# Side-chain changes in a nanobody designed against a BrnT family toxin

The starting design was a nanobody (VHH) of 119 residues, modelled with its three complementarity-determining regions (CDRs) against strand, helix and loop segments of a BrnT family toxin from Eggerthellaceae. All structures and outcomes were computed rather than measured, and every statement about binding rests on an assessment of the predicted interface.

Target sequence: MRFEYDQAKSKANLEKHGIDFEEGQRLWGDRNYIQFLVRCRGEERHGILARYGGAVWLAVITYRGSRTRIISIRKATAKEVSIYDKANNR

Starting nanobody: QVQLVESGGGLVQAGGSLRLSCAASGSSSIAVAMGWYRQAPGKQRELVATIGQYGETLYADSVKGRFTISRDNAKNTVYLQMNSLKPEDTAVYYCRHLFVYGLNPREYWGQGTQVTVSS

A model of the two together, with the target as the first chain:
Amino acid sequence: MRFEYDQAKSKANLEKHGIDFEEGQRLWGDRNYIQFLVRCRGEERHGILARYGGAVWLAVITYRGSRTRIISIRKATAKEVSIYDKANNR
Amino acid sequence: QVQLVESGGGLVQAGGSLRLSCAASGSSSIAVAMGWYRQAPGKQRELVATIGQYGETLYADSVKGRFTISRDNAKNTVYLQMNSLKPEDTAVYYCRHLFVYGLNPREYWGQGTQVTVSS
């Protein structure tokens, strides 16, 4: 999988949420990650819920050709952790 | 309006095999998880097997090595191949599909299909 992102946004994400978009690529290493549509109007955006470093994270992405563009990453809320757990029967 | 349609249950001799199917209609999205659960008379519903969006599986210990879950994303369908059936596998089997729409989880269940294993 090939990733792209805006360097300034990655740096801001690190300052705000404790993870930059380079480290955030490790979310795709969770064999149980789920992907779902979060915005269908205009350029489609997808949500990724994945476990990394003892926490569940939500990434927002879009696809551009064969590249995956990372838009934002933050820790999942309790509700979002519940979605991840339900999908993985935990 | 998602609807789940189950098939494949019935009566079978111990040691026999059955294949359950459960198709979802009425959704343009693919379920993020699918699974099979069962409920014997007087018992609580229990997990049998689940399969995730990318094919990762989980089985109850009681069915490992005998049952195989699979999914067909093009048909939005989950299958359960049940081999080496035992009388204790007798139950109503329910399929489950989990969808997520804009961070809203929606869980759908089938009506149940009876599996009866005679000794």

Residues are numbered sequentially along each chain, not by an antibody scheme. In CDR3, Val100 and Leu103 lay against a largely hydrophobic target surface formed by Phe36, Leu58, Glu80 and Ile83, with Pro105 also resting on Ile83. Gly102 made a backbone hydrogen bond with target Leu37, while Arg96 and Leu98 met the target helix at Lys86 and Ala87. Ala33 of CDR1 also touched Ala87. In CDR2, Gln53 hydrogen-bonded to the backbone of target Gln35, Tyr54 lay on Tyr33, and Thr50 met Asn89. Each variant was made from, and compared with, the best design so far, called the current lead.

## 1. L103F

Applied to the starting design, L103F was predicted to benefit binding. In CDR3, Leu103 had packed against target Phe36, Leu58 and Glu80. Phenylalanine kept these contacts and also reached Val38, suggesting that its broad ring covered the hydrophobic strand surface more fully. The variant became the current lead.

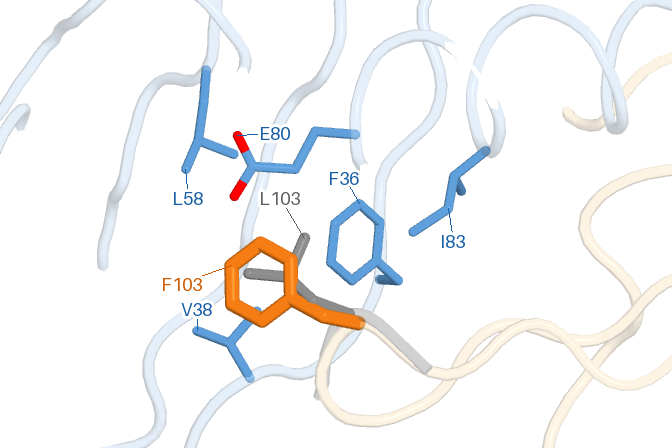
L103F beside target Phe36, Val38, Leu58, Glu80 and Ile83, with the old side chain in gray, the new one in orange and target residues in blue. Throughout, dashed lines are the polar contacts of just the one model drawn; the description keeps to bonds found in a majority of the models.

## 2. N104E

The N104E variant seemed, by prediction, to bind about as strongly as the current lead. Asn104 of CDR3 had only grazed target Lys79, whereas glutamate formed a salt bridge with it. Such pairs often contribute little when water competes for both charges, which may have been the case here. Asn104 was retained.

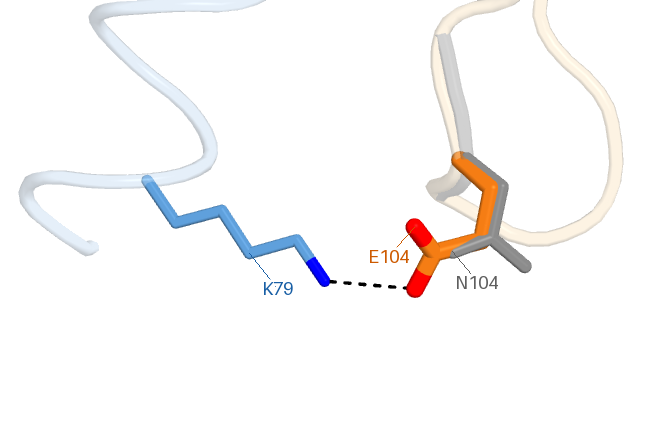
N104E shown with target Lys79.

## 3. Y101W

With Y101W, affinity was expected to hold steady. Both tyrosine and tryptophan at this CDR3 position made only glancing contact with target Leu37, so the larger ring apparently found no further surface to cover. Tyr101 stayed.

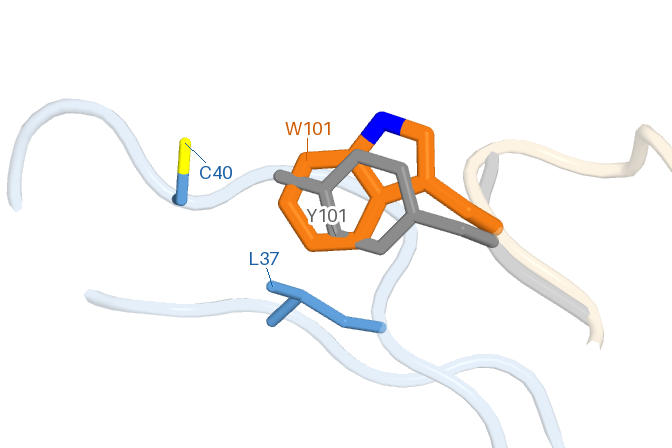
Y101W shown with target Leu37 and Cys40.

## 4. Y54R

The verdict on Y54R was that predicted binding improved. Tyr54 of CDR2 had simply rested on target Tyr33. Arginine kept that contact, hydrogen-bonded to both the side chain and backbone of Tyr33, and packed against Arg31. Its long chain and terminal hydrogen-bond donors probably suited a partner that is both aromatic and polar. Elsewhere, binder Val32 settled on Ala87, and Phe103 gained a backbone hydrogen bond to Lys79. Arg54 joined Phe103 in the current lead.

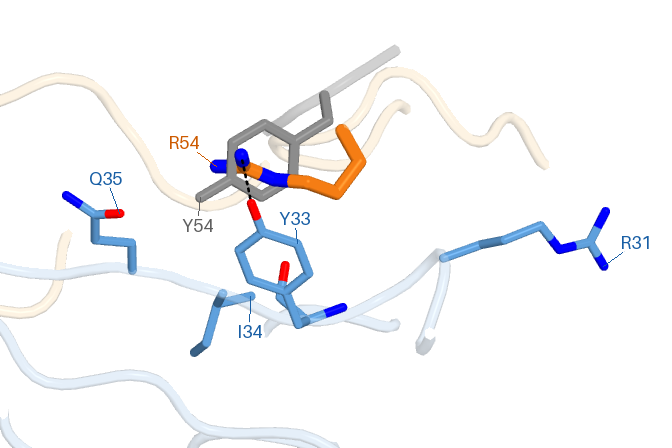
Y54R shown with target Arg31, Tyr33, Ile34 and Gln35.

## 5. F103G

In the F103G variant, the modelled association was weaker than in the current lead. Removing the ring cost the contacts with target Phe36, Val38, Leu58 and Glu80, and the hydrogen bond to Lys79 also disappeared. The nanobody adopted a different pose, with Gly103 just brushing Met1, Tyr33 and Thr68. This suggested that the ring had helped to locate the binder, and it was kept.

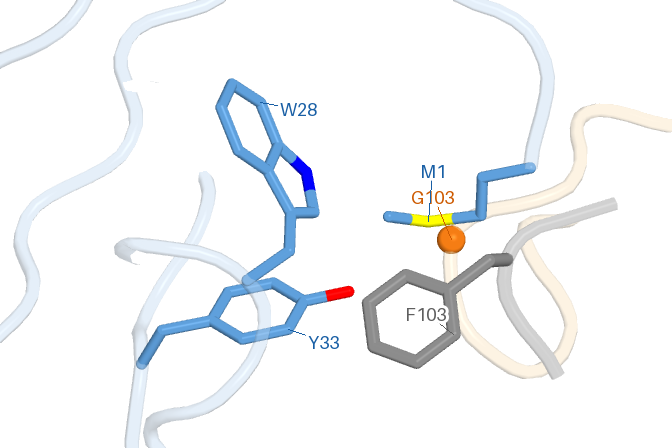
F103G, with the old binder laid onto the new pose, shown with target Met1, Trp28 and Tyr33.

## 6. R96D+F103K

Together, R96D+F103K were predicted to be highly detrimental to binding. Both changes lay in CDR3. Arg96 had only lightly touched target Lys86 in the current lead, and aspartate formed a salt bridge with Arg90. Lys103 paired with Glu80, but gave up Phe36, Val38 and Leu58 and came close to the like charge of Arg74. Binder Glu107 also gained a salt bridge with Lys86. The new ion pairs plausibly failed to replace the hydrophobic packing, although neither change was tested alone. Both were discarded.

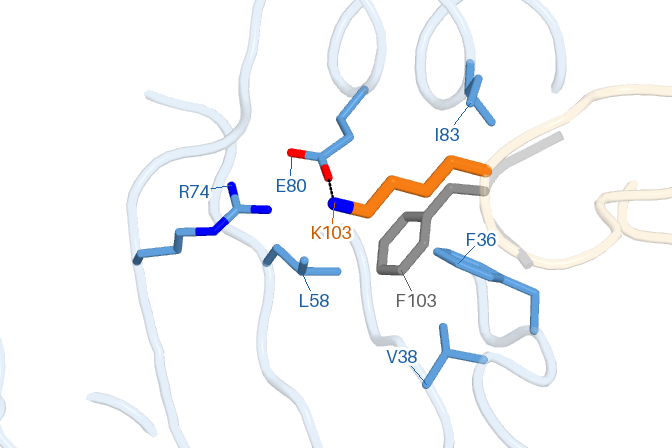
F103K shown with target Phe36, Val38, Leu58, Arg74, Glu80 and Ile83.

## 7. A33G+V100M

In the models, the A33G+V100M variant appeared to bind more strongly than the current lead. Glycine in CDR1 all but lost the contact that Ala33 had made with target Ala87, while methionine in CDR3 lay on Phe36 and Ile83, as valine had. The backbone bond between Gly102 and target Leu37 was lost, as were the contacts of Phe103 with Lys79 and Glu80. Flexible methionine may have fitted its hydrophobic neighbours better, but the contacts did not explain the gain, and neither change could be credited separately. Both were carried forward.

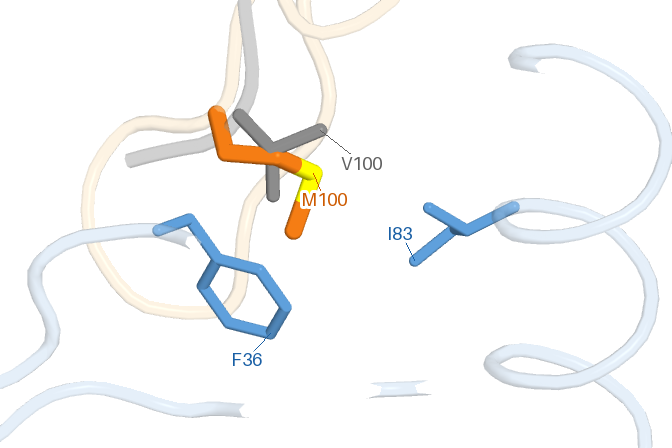
V100M shown with target Phe36 and Ile83.

## 8. Q53S+R54A

If the binder carried Q53S+R54A, its affinity was expected to fall sharply. Gln53 had packed on target Gln35 and hydrogen-bonded to its backbone, whereas serine only skimmed Tyr33, Ile34 and Gln35. Ala54 still lay on Tyr33 but could not supply arginine's hydrogen bond. Binder Val32 left Ala87, although Phe103 regained Glu80. Shortening both side chains thus removed polar links between CDR2 and the target, a likely cause of the decline. The current lead was unchanged.

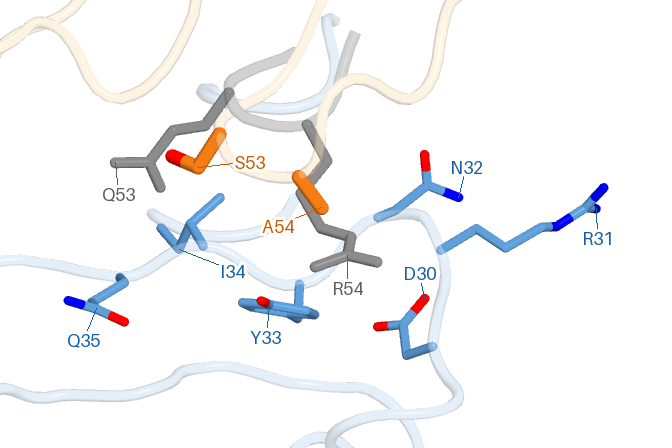
Q53S+R54A shown with the target segment from Asp30 to Gln35.

## 9. R54Y

For R54Y, the conclusion was that computed binding deteriorated. The restored tyrosine packed on target Tyr33 without hydrogen-bonding to it, and binder Val32 lost its contact with Ala87. This mirrored variant 4 and showed that the preference for arginine persisted alongside Gly33 and Met100. Arg54 remained.

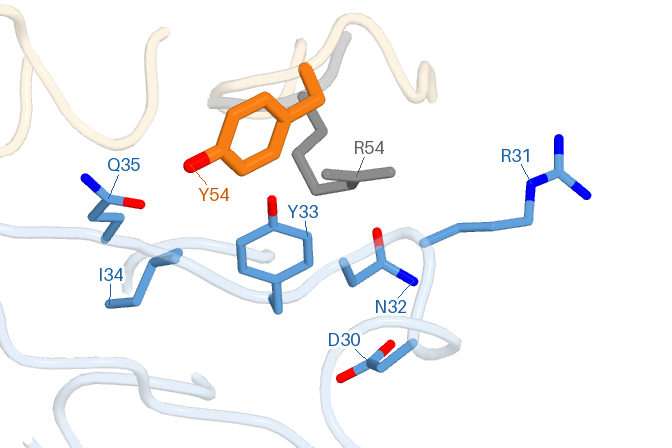
R54Y shown with target Arg31, Tyr33 and their neighbours.

## 10. F103G

With F103G, now made in the lead carrying Gly33 and Met100, the predicted interaction was far weaker. In place of the ring's packing on target Phe36, Val38 and Leu58, glycine made only faint contact with Phe36, Leu37, Lys79 and Ile83. Binder Pro105 gained Lys79, while Glu56 no longer packed on Arg31. As in variant 5, leaving the hydrophobic patch uncovered was the probable cost, and the change was rejected.

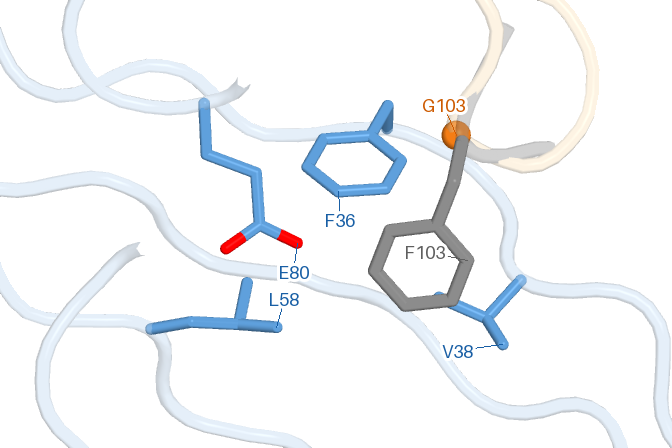
F103G shown with target Phe36, Val38, Leu58 and Glu80.

## 11. E56W

Introduced into the current lead, E56W was predicted to impair binding. Glu56 of CDR2 had lain against Arg31 and Asn32 in a target loop and formed a salt bridge with Arg31. Tryptophan packed on both and hydrogen-bonded to the Arg31 backbone, but could not pair with its charge. This polar loop seemed better served by a carboxylate than by aromatic bulk, and Glu56 was kept.

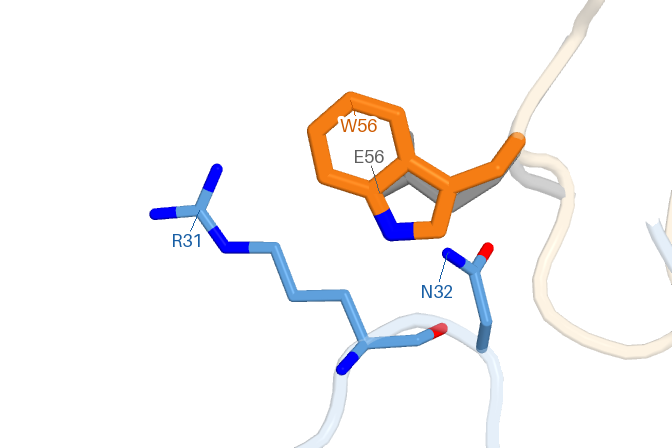
E56W shown with target Arg31 and Asn32.

## 12. Q53S

The Q53S variant appeared from its model to bind much less strongly than the current lead. Serine was apparently too short to maintain glutamine's packing and backbone hydrogen bond at target Gln35. Binder Val32 lost Ala87, and Glu56 lost Arg31, including the salt bridge. New contacts of CDR3 with target Val60, Lys79 and Ile83 did not compensate. Q53S alone was therefore enough for a large decline, so the result of variant 8 said little about R54A. Gln53 was retained.

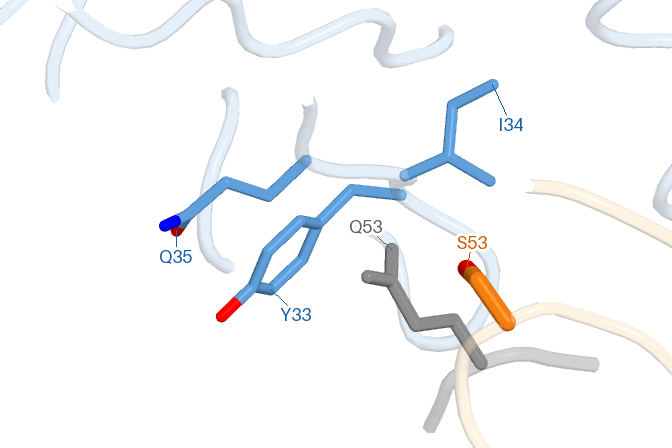
Q53S shown with target Tyr33, Ile34 and Gln35.

## 13. G52Q+L58H

Given G52Q+L58H, the nanobody was expected to lose affinity. Both CDR2 positions had been marginal, with Gly52 grazing target Ala87 and Asn88, and the binder's Leu58 grazing Asn89. Gln52 packed on target Asn32, while His58 made no lasting contact. These modest differences did not account for the decline, which could not be assigned to either change. Neither was adopted.

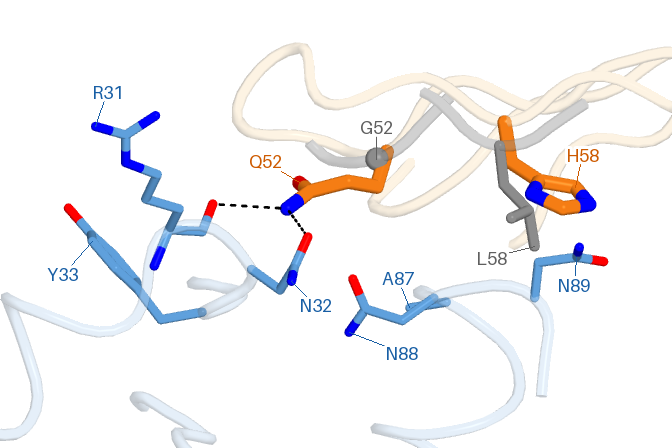
G52Q+L58H shown with target Arg31 to Tyr33 and Ala87 to Asn89.

## 14. G33V

The upshot of G33V was poorer predicted binding. Valine packed on target Ala87, which Gly33 had scarcely reached, but binder Val32 lost its own contact there. Arg54 also lost its hydrogen bond to Tyr33, and Glu56 its packing on Arg31. The branched side chain may have disturbed the seating of CDR1 and CDR2, trading a local contact for others nearby. Gly33 stayed.

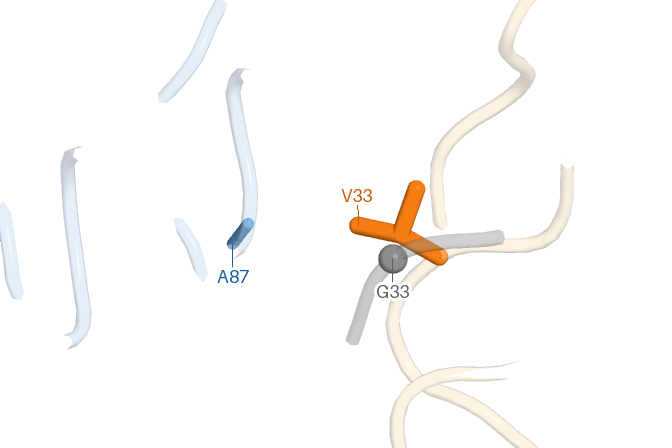
G33V shown with target Ala87.

## 15. Q53A

In the Q53A variant, the computed hold on the target was much weaker than in the current lead. Alanine made no persistent target contact, forfeiting the packing and hydrogen bond at Gln35, and binder Val32 again left Ala87. Together with the serine result, this implied that position 53 needed enough length to bring a polar group to the strand backbone. The change was not kept.

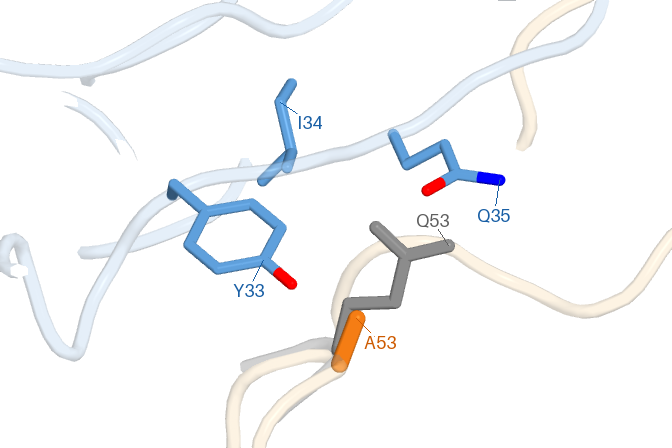
Q53A shown with target Tyr33, Ile34 and Gln35.

## 16. R54P

Placed in the current lead, R54P was predicted to be severely detrimental. Proline packed on target Arg31 and Tyr33 but, like tyrosine, made no hydrogen bond to Tyr33. Its ring also restricts the backbone, and strain in CDR2 might explain why it fared worse than tyrosine. Arg54 was retained.

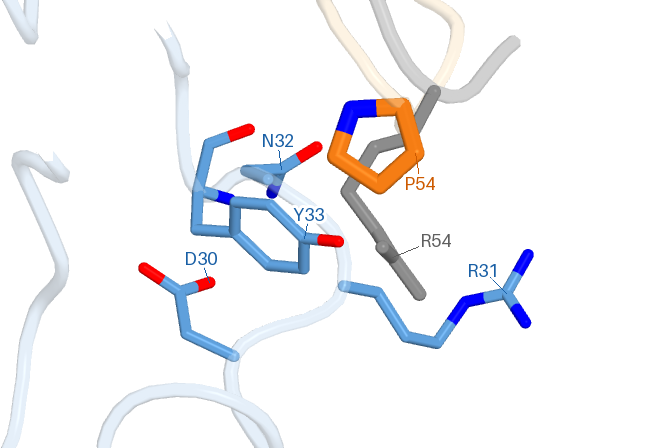
R54P shown with target Asp30, Arg31, Asn32 and Tyr33.

## 17. R54K+E56D

According to the prediction, the R54K+E56D variant bound far less strongly than the current lead. Both changes conserved charge, and Lys54 preserved the packing and hydrogen bond with target Tyr33. Asp56, a methylene group shorter than glutamate, hardly reached Arg31 and Asn32 and lost the salt bridge. That was the visible defect, but tryptophan had lost the same bridge at smaller cost, so the lost packing or the lysine may also have mattered. Neither change was carried forward.

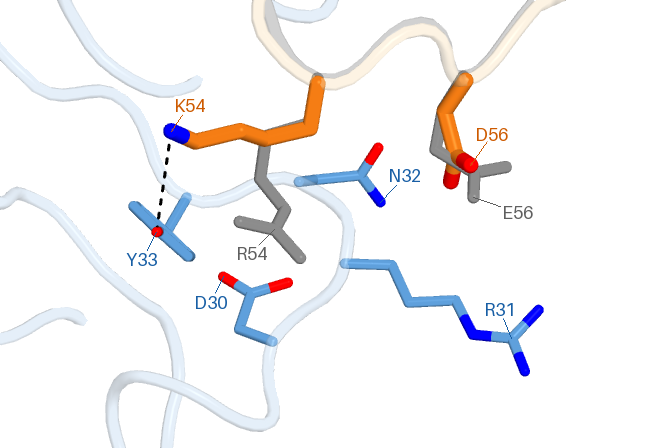
R54K+E56D shown with target Asp30, Arg31, Asn32 and Tyr33.

## 18. F103Y

Were the binder to carry F103Y, its predicted affinity would stay about level. Tyrosine covered target Phe36, Val38 and Leu58 just as phenylalanine had, and binder Gln53 gained a contact with Ile34. The shared ring appeared to be what mattered, with the hydroxyl tolerated but bringing no clear benefit. Phe103 remained.

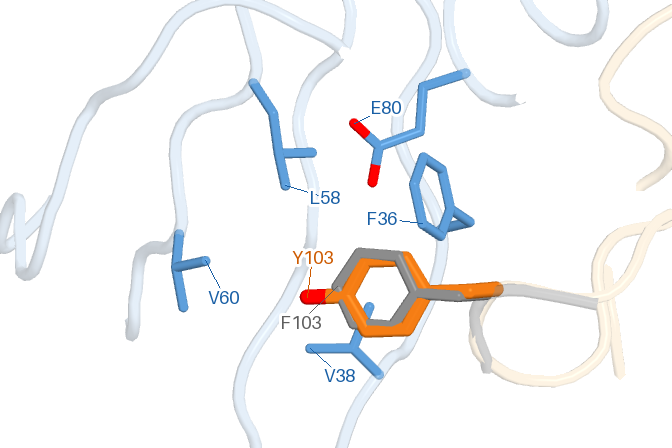
F103Y shown with target Phe36, Val38, Leu58, Val60 and Glu80.

## The resulting design and the preferences of the target

The best design overall was variant 7, which carried A33G+Y54R+V100M+L103F relative to the start. It was predicted to bind far better than the starting nanobody, and its interface was modelled with confidence.

Final nanobody: QVQLVESGGGLVQAGGSLRLSCAASGSSSIAVGMGWYRQAPGKQRELVATIGQRGETLYADSVKGRFTISRDNAKNTVYLQMNSLKPEDTAVYYCRHLFMYGFNPREYWGQGTQVTVSS

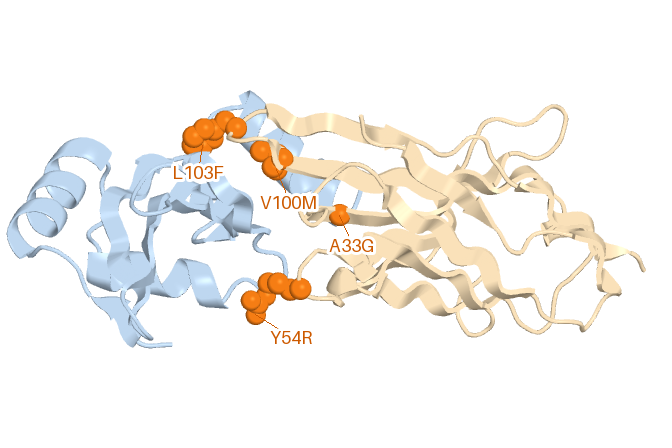
The whole final complex, with the target in pale blue, the binder in pale orange and side chains that differ from the start as orange spheres.

The predictions favoured hydrophobic cover from CDR3, above all an aromatic ring at binder position 103 over target Phe36, Val38 and Leu58. Beside it, Met100 lay on Phe36 and Ile83, although its benefit was seen only together with Gly33. Binder Val32, Leu98 and Pro105 completed the packing around Ile34 and the helix from Ile83 to Ala87, while Arg96 bonded to the Lys86 backbone and, with framework Tyr37, lay against Arg90. The individual contributions of these supporting residues were not tested.

In CDR2, the predictions favoured long polar side chains: glutamine at 53 to reach the backbone of target Gln35, arginine at 54 to pack on and hydrogen-bond with Tyr33, and glutamate at 56 to pair with Arg31. They argued against shortening Gln53, placing proline or tyrosine at 54, tryptophan at 56 or valine at 33, and stripping the ring from 103. A larger ring at 101 or a salt bridge from 104 brought no evident gain, so the modelled target rewarded a covered hydrophobic patch and well-placed CDR2 polar groups more than added bulk or charge.